# Tuning a minibinder against an Acinetobacter LprI-like protein

The target is an Acinetobacter protein containing a lysozyme inhibitor LprI-like N-terminal domain.

Target sequence: MTAINKLLVLGFCSLLLMNTTHADKVRCTNPNGTTFNEISTCLYEDYQYYDKQLNVVYKKKLSSLSSYKKNKLKQSELKWIKTRDRECNALVDELNYGKESHFAATECKTDMTKERIEFIKNYK

Starting minibinder, 91 residues: MYSEEERERLRRLARKLRRQIKSRDPEAAEILLELVREIREGRDPRLRGVSPEEARAAIEIIEEALDMEAKPPQERALLRLFLRVLRAAAR

Folding the sequences together gives this model.
Amino acid sequence: MTAINKLLVLGFCSLLLMNTTHADKVRCTNPNGTTFNEISTCLYEDYQYYDKQLNVVYKKKLSSLSSYKKNKLKQSELKWIKTRDRECNALVDELNYGKESHFAATECKTDMTKERIEFIKNYK
Amino acid sequence: MYSEEERERLRRLARKLRRQIKSRDPEAAEILLELVREIREGRDPRLRGVSPEEARAAIEIIEEALDMEAKPPQERALLRLFLRVLRAAAR
């Protein structure tokens, strides 16, 4: 009786642990900095890491595609870059959220770039 | 420098954040208001006179808030800023 109930609780906790371990690592020189400039630099370095990875994955994918698919991907990438920058920069709202709203914009670009890397890897 | 209008909007944001944290720990709420005030006045935030135990209590409240409610990306970014400062104070 009591043992069965404990097993259900343990199953729930396992799902929570799976959700937290992969999303939190920020790739930067000083991940523990607490000043505005330290945090801004760290988030920008994290963005730059994934932007560089996207460019590598993109160039590799282009070299493996037919001329037709290559042109389709180039057009998609140009449109996607404009969409990323427009949507993420729209998060900047210094009046309502202070200058720290730029952190949200940078994090937005990083997250969209991570998603795009997977899209490009799977593009056929 | 923020204008007086911008400072007033940031004061409203600080009051909103305090309500979201709830009065589970009044000292944690005051620590968060001080962090918001330092940010709004253009200073890098520092926690002076806050014990590691007080910092850990505030951390628990903010982590719960981040896990339990969807929040605008700008609020999440501010809460992550608060966690960085608090974790430094908790060490």
């Amino acid at each position: 009786m009591t043992a069965i109930n404990k097993l259900l609780v343990l199953g729930f906790c396992s799902l929570l642990l799976m959700n937290t371990t992969h999303a939190d690592k920020v790739r930067c020189t000083n991940p523990n900095g607490t000043t505005f400039n330290e945090i801004s630099t760290c988030l920008y370095e994290d963005y730059q890491y994934y932007d560089k990875q996207l460019n590598v994955v993109y160039k590799k994918k282009l070299s493996s595609l037919s001329s037709y698919k290559k042109n389709k991907l180039k057009q998609s990438e140009l449109k996607w870059i404009k969409t990323r920058d427009r949507e993420c920069n729209a998060l900047v709202d210094e009046l309502n959220y202070g200058k720290e709203s730029h952190f949200a914009a940078t994090e937005c670009k990083t997250d969209m770039t991570k998603e795009r890397i997977e899209f490009i890897k799977n593009y056929k | 420098m923020y204008s007086e209008e911008e400072r007033e909007r940031l004061r409203r944001l600080a009051r909103k954040l305090r309500r979201q944290i709830k009065s589970r720990d009044p000292e944690a709420a005051e620590i968060l208001l001080e962090l918001v005030r330092e940010i709004r006045e253009g200073r890098d935030p520092r926690l002076r006179g806050v014990s590691p135990e007080e910092a850990r209590a505030a951390i628990e409240i903010i982590e719960e808030a981040l896990d339990m409610e969807a929040k605008p990306p700008q609020e999440r970014a501010l809460l992550r800023l608060f966690l960085r400062v608090l974790r430094a104070a908790a060490r």

The site is mostly helical, with adjoining loops. Binder helix 1 rests L10 and L13 against target Y97. Along binder helix 4, Q74 hydrogen-bonds to the backbone of target L91, A77 meets F103 and A104, R80 pairs with E107, and R84 reaches P31 and I39.

All structures and binding outcomes here are predictions from modeled interfaces, not measurements. Swaps are always in the binder, and each candidate is compared with the reference, the best design so far.

## 1. D44P

D44P leaves predicted affinity about the same. The loop aspartate touches target T35 and hydrogen-bonds to the F36 backbone. Proline keeps only the T35 contact, suggesting that the bond is dispensable. The starting design remains the reference.

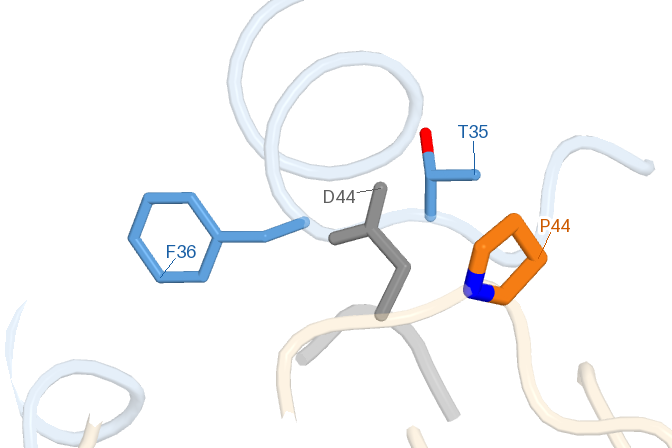
D44P beside target T35 and F36, with the old side chain gray, the new one orange and target residues blue. Dashes in these pictures mark polar contacts in a single prediction; the description keeps to bonds found in a majority of the models.

## 2. Q74E and R84F

Q74E with R84F is strongly disfavored by the calculation. Both original helix 4 side chains can donate hydrogen bonds to the target backbone, Q74 at L91 and R84 at P31. Neither replacement can, which may matter, but the candidate has no reliable placement to inspect.

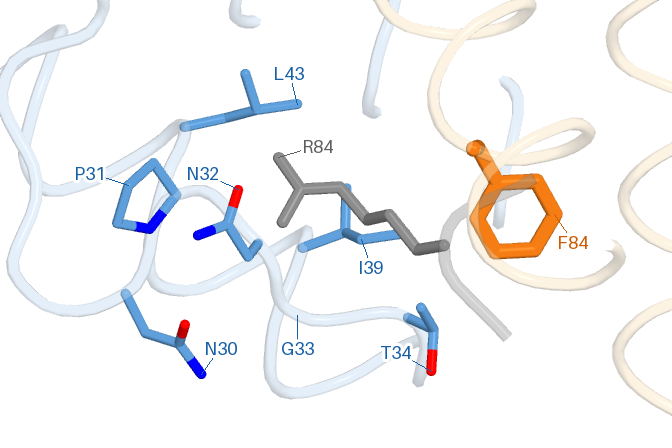
R84F near target P31, G33 and I39.

## 3. L13A and Q74P

With L13A and Q74P, predicted affinity falls. Both original residues lie against target Y97. Alanine offers the ring less surface, and proline has no hydrogen-bond donor for L91. Either could contribute, though the new binding geometry is uncertain.

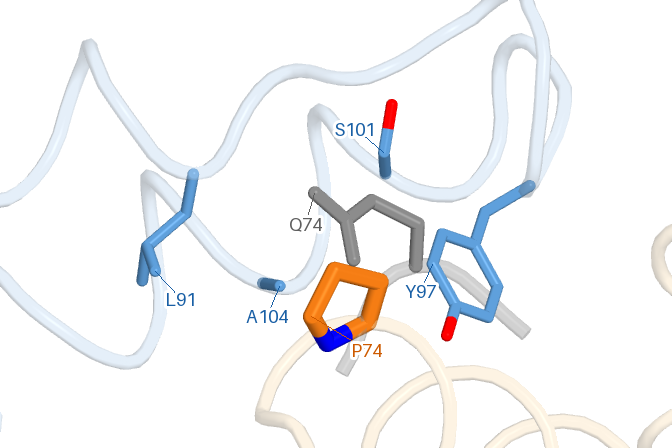
Q74P with target L91, Y97, S101 and A104.

## 4. R9Q and P72F

The candidate carrying R9Q and P72F is predicted to bind more weakly. In the reference, R9 on helix 1 leans on target L95, while loop residue P72 grazes Y97. The swaps remove a charge and replace a rigid proline with a bulky ring, but without a dependable model the cause stays open.

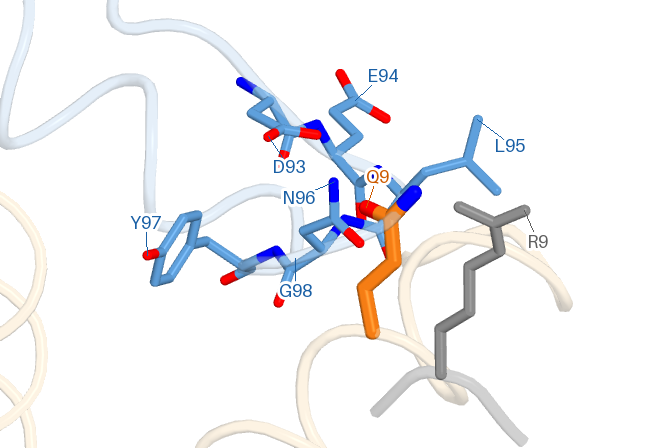
R9Q, laid onto the reference pose, near target L95, N96 and Y97.

## 5. Q74Y

Q74Y alone brings a large predicted loss. Glutamine lies against target Y97 while bonding to the L91 backbone, and a rigid tyrosine may be unable to do both. The new contacts are unresolved, but this single swap shows that position 74 is sensitive.

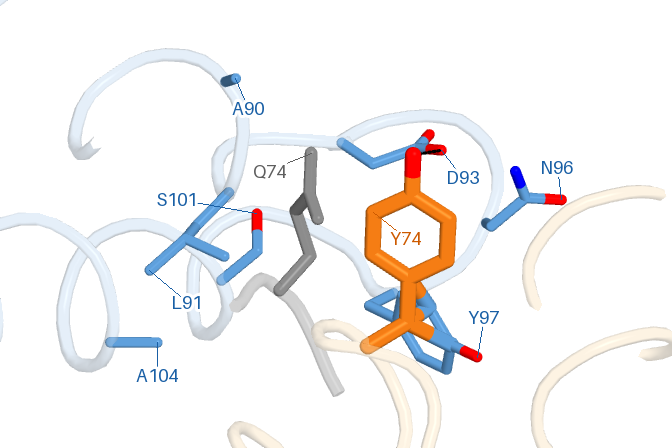
Q74Y among target L91, Y97, S101 and A104.

## 6. L10M and Q74H

L10M and Q74H together make little difference to predicted affinity. Histidine, which can donate a hydrogen bond, preserves the link to target L91 and the Y97 contact, and adds packing with L91 and S101. M10 leaves Y97 and only brushes E100. The binder shifts, trading helix 1 contacts with target L95 for backbone bonds at N96 and G98. These changes may offset one another, and the reference stands.

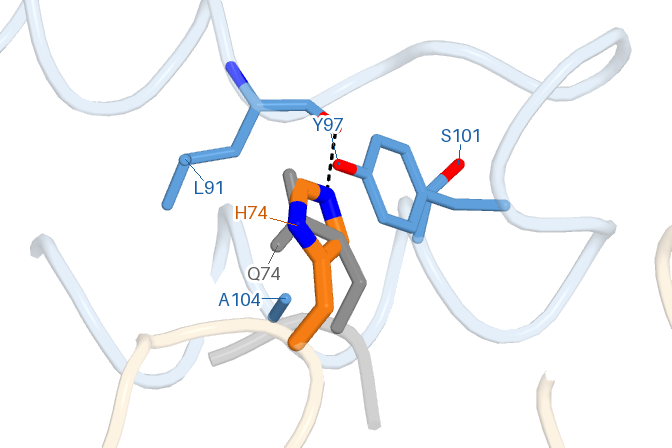
Q74H beside target L91, Y97 and S101.

## 7. E75T and A77H

Predicted affinity drops sharply with E75T and A77H. On helix 4, E75 touches target Y97 and little A77 sits against F103 and A104. Histidine could crowd that spot, and threonine is less suited to helices. Both ideas are tentative, since the complex cannot be modeled with confidence.

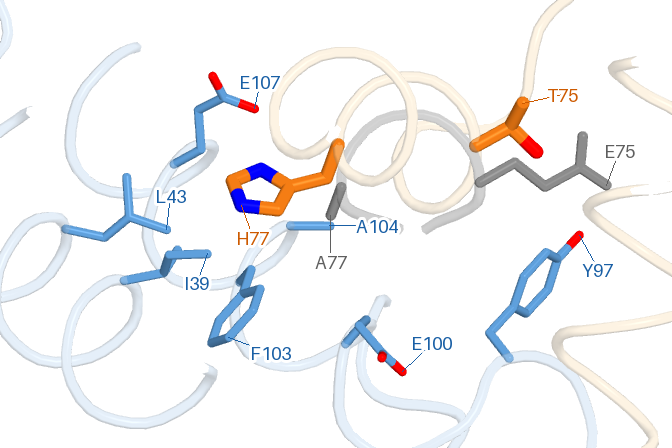
A77H and E75T with target Y97, F103 and A104.

## 8. R84F and A88Q

R84F paired with A88Q gives a large predicted loss and no trustworthy pose. Phenylalanine cannot reproduce arginine's bond to the target P31 backbone, and glutamine adds bulk where A88 just reaches T34. R84F has now appeared in two strongly disfavored candidates, which makes it suspect, although neither isolates it.

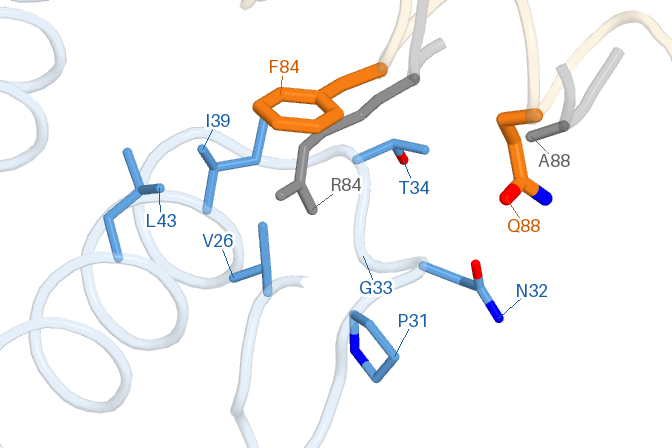
R84F and A88Q, laid onto the reference pose, near target P31, T34 and I39.

## 9. L10F and Q74M

The calculation disfavors L10F with Q74M. Both positions border target Y97 in the reference. Phenylalanine enlarges one, while methionine keeps roughly glutamine's length at the other but lacks its donor. Where they settle is unclear, as is each swap's share of the loss.

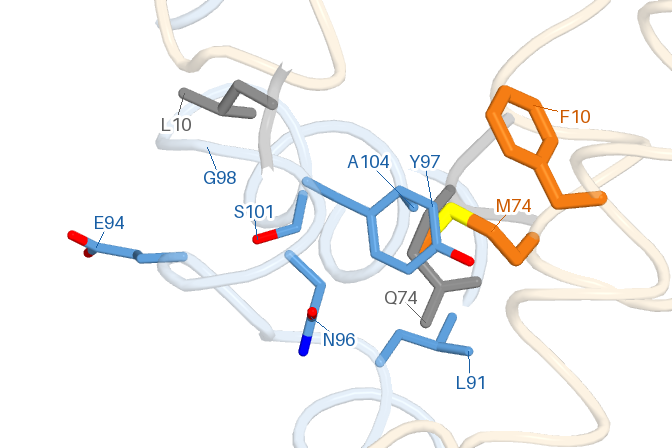
Q74M and L10F around target L91 and Y97.

## 10. R80Y

R80Y is predicted to weaken binding. Arginine on helix 4 forms a salt bridge with target E107, which neutral tyrosine cannot replace. Losing that charge pair is a likely explanation, although tyrosine's placement is uncertain.

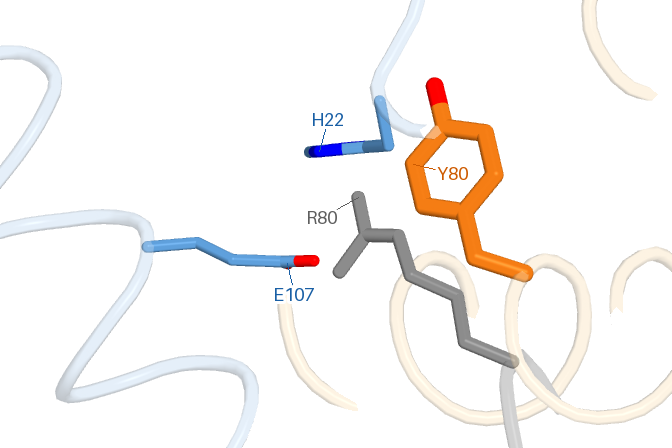
R80Y with target H22 and E107.

## 11. Y2R

Y2R produces a large predicted gain. Tyrosine in the N-terminal loop hydrogen-bonds to the backbone of target K99, whereas arginine forms a salt bridge with E100. A long, positive side chain plausibly suits that acidic neighbor. Binder E5 also gains contact with target L95, and binder L81 with target I39. This candidate becomes the reference.

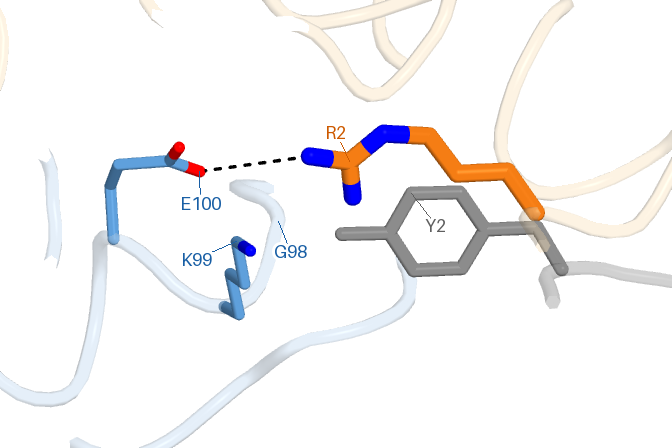
Y2R beside target G98, K99 and E100.

## 12. Q20E and Q74N

Adding Q20E and Q74N makes predicted affinity fall steeply. Position 20 on helix 1 has no lasting target contact before or after. The shorter N74 retains the bond to target L91 and the Y97 contact, and adds a bond to S101. Elsewhere, binder R91 bonds to target N32, while binder L78 loses E100. These contacts do not readily explain so large a drop, and keeping the L91 bond is evidently no guarantee.

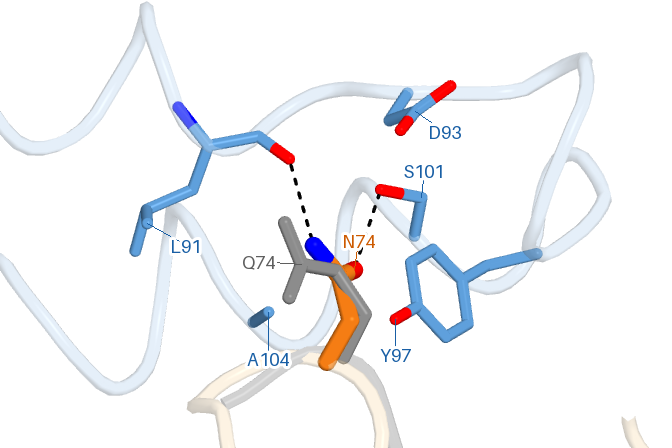
Q74N with target L91, Y97 and S101.

## 13. R9P and I39Y

The candidate with R9P and I39Y is predicted to bind more tightly. R9 touches target L95 and bonds to N96 in the reference, while P9 rests on N96 and Y97. On binder helix 2, isoleucine 39 touches target E100. Tyrosine keeps that contact, adds a hydrogen bond to it and extends to T34 and T35, as a broad ring with a hydroxyl can.

The binder also repositions. Its L10 meets target E100, R12 bonds to the N96 backbone and P45 touches T34, while the R2 salt bridge and the L95 contacts disappear. Neither swap can take sole credit. Both join Y2R in the new reference.

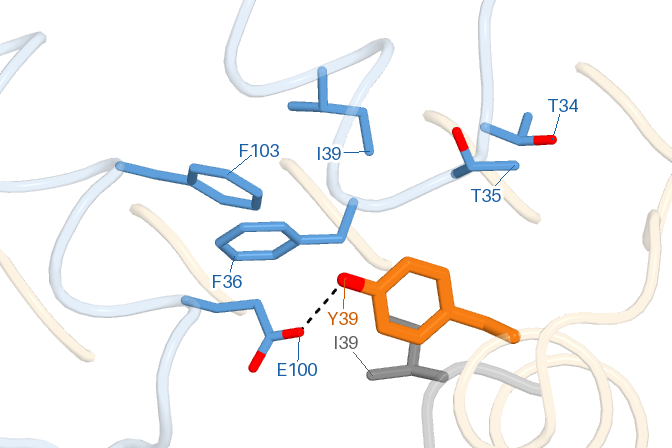
I39Y near target T34, T35 and E100, with the old binder laid onto the new pose.

## 14. L10F and D44P

L10F with D44P is predicted to bind much more weakly. Phenylalanine loses leucine's contact with target E100, while position 44 skims T34 either way. Binder Y39 comes away from target T34 and T35, and R80 packs less against E107, although V85 gains T34. D44P was neutral earlier, which casts suspicion on L10F, but the reference has changed since then.

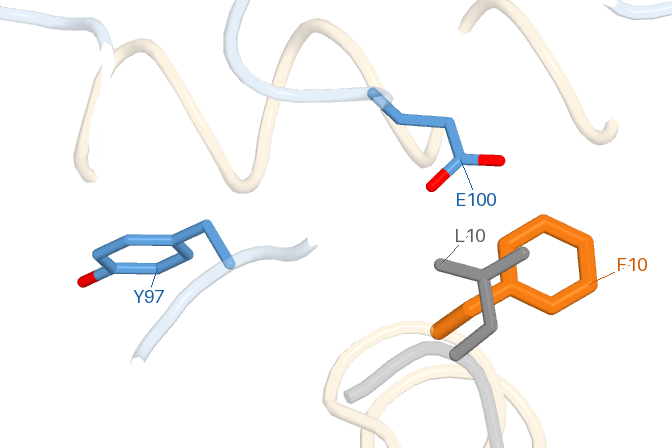
L10F with target Y97 and E100.

## 15. K16E

K16E leads to a predicted loss. Neither side chain at this helix 1 position holds a target contact, so the contacts offer no explanation. Reversing the charge might affect the helix or the longer-range attraction to acidic target residues.

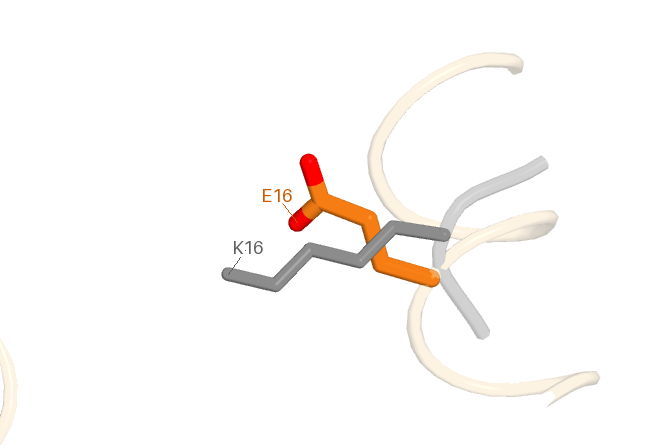
K16E, with no target residue close enough to be drawn.

## 16. P72D and L81I

P72D and L81I are heavily disfavored by the calculation. Locally, both add contacts: D72 hydrogen-bonds to target Y97, which proline only grazes, and I81 packs against target I39, E100 and F103, where leucine lightly touches the first two. However, binder L10 loses E100 and Y39 loses T34 and T35. Those losses also occur in candidate 14 and may outweigh the additions.

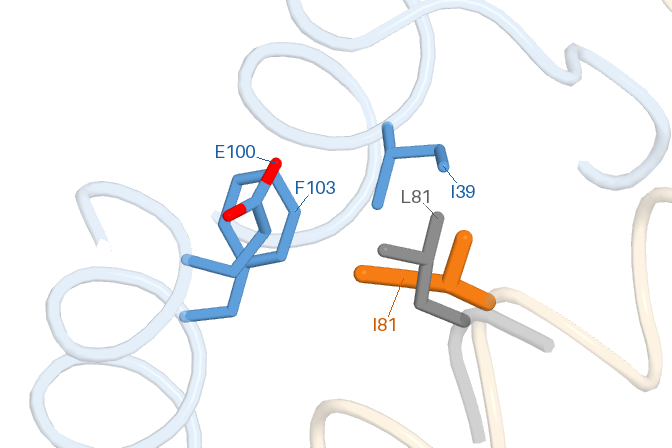
L81I against target I39, E100 and F103.

## The resulting design

The best design is candidate 13, carrying Y2R, R9P and I39Y. It is predicted to bind far more tightly than the start, with a confidently modeled interface.

Final sequence: MRSEEEREPLRRLARKLRRQIKSRDPEAAEILLELVREYREGRDPRLRGVSPEEARAAIEIIEEALDMEAKPPQERALLRLFLRVLRAAAR

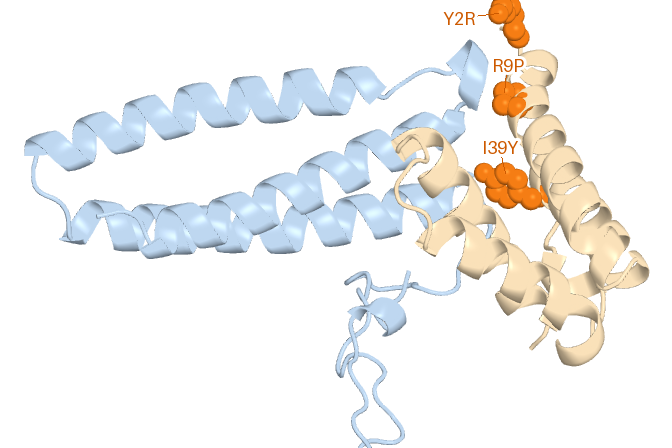
The final complex, with the target pale blue, the binder pale orange and side chains that differ from the start as orange spheres.

## What this target wants

The predictions favor keeping binder helix 4 intact: glutamine at 74 for target L91 and Y97, a small alanine at 77 against F103 and A104, leucine at 78 against E100, and arginines at 80 for E107 and at 84 for the P31 and G33 backbone. Histidine at 74 is tolerated alongside L10M.

Around this core, they favor proline at 9 against target N96 and Y97 together with tyrosine at 39 spanning T34, T35 and E100, supported by L10 and R12. Arginine at 2 is favored over tyrosine, though its salt bridge is absent from the final model.

The calculations argue against tyrosine at 74 or 80 and glutamate at 16. Phenylalanine at 10 or 84 and histidine at 77 are also suspect, though tested only in pairs. Finally, they discourage adding local contacts at the expense of those made by binder L10 and Y39.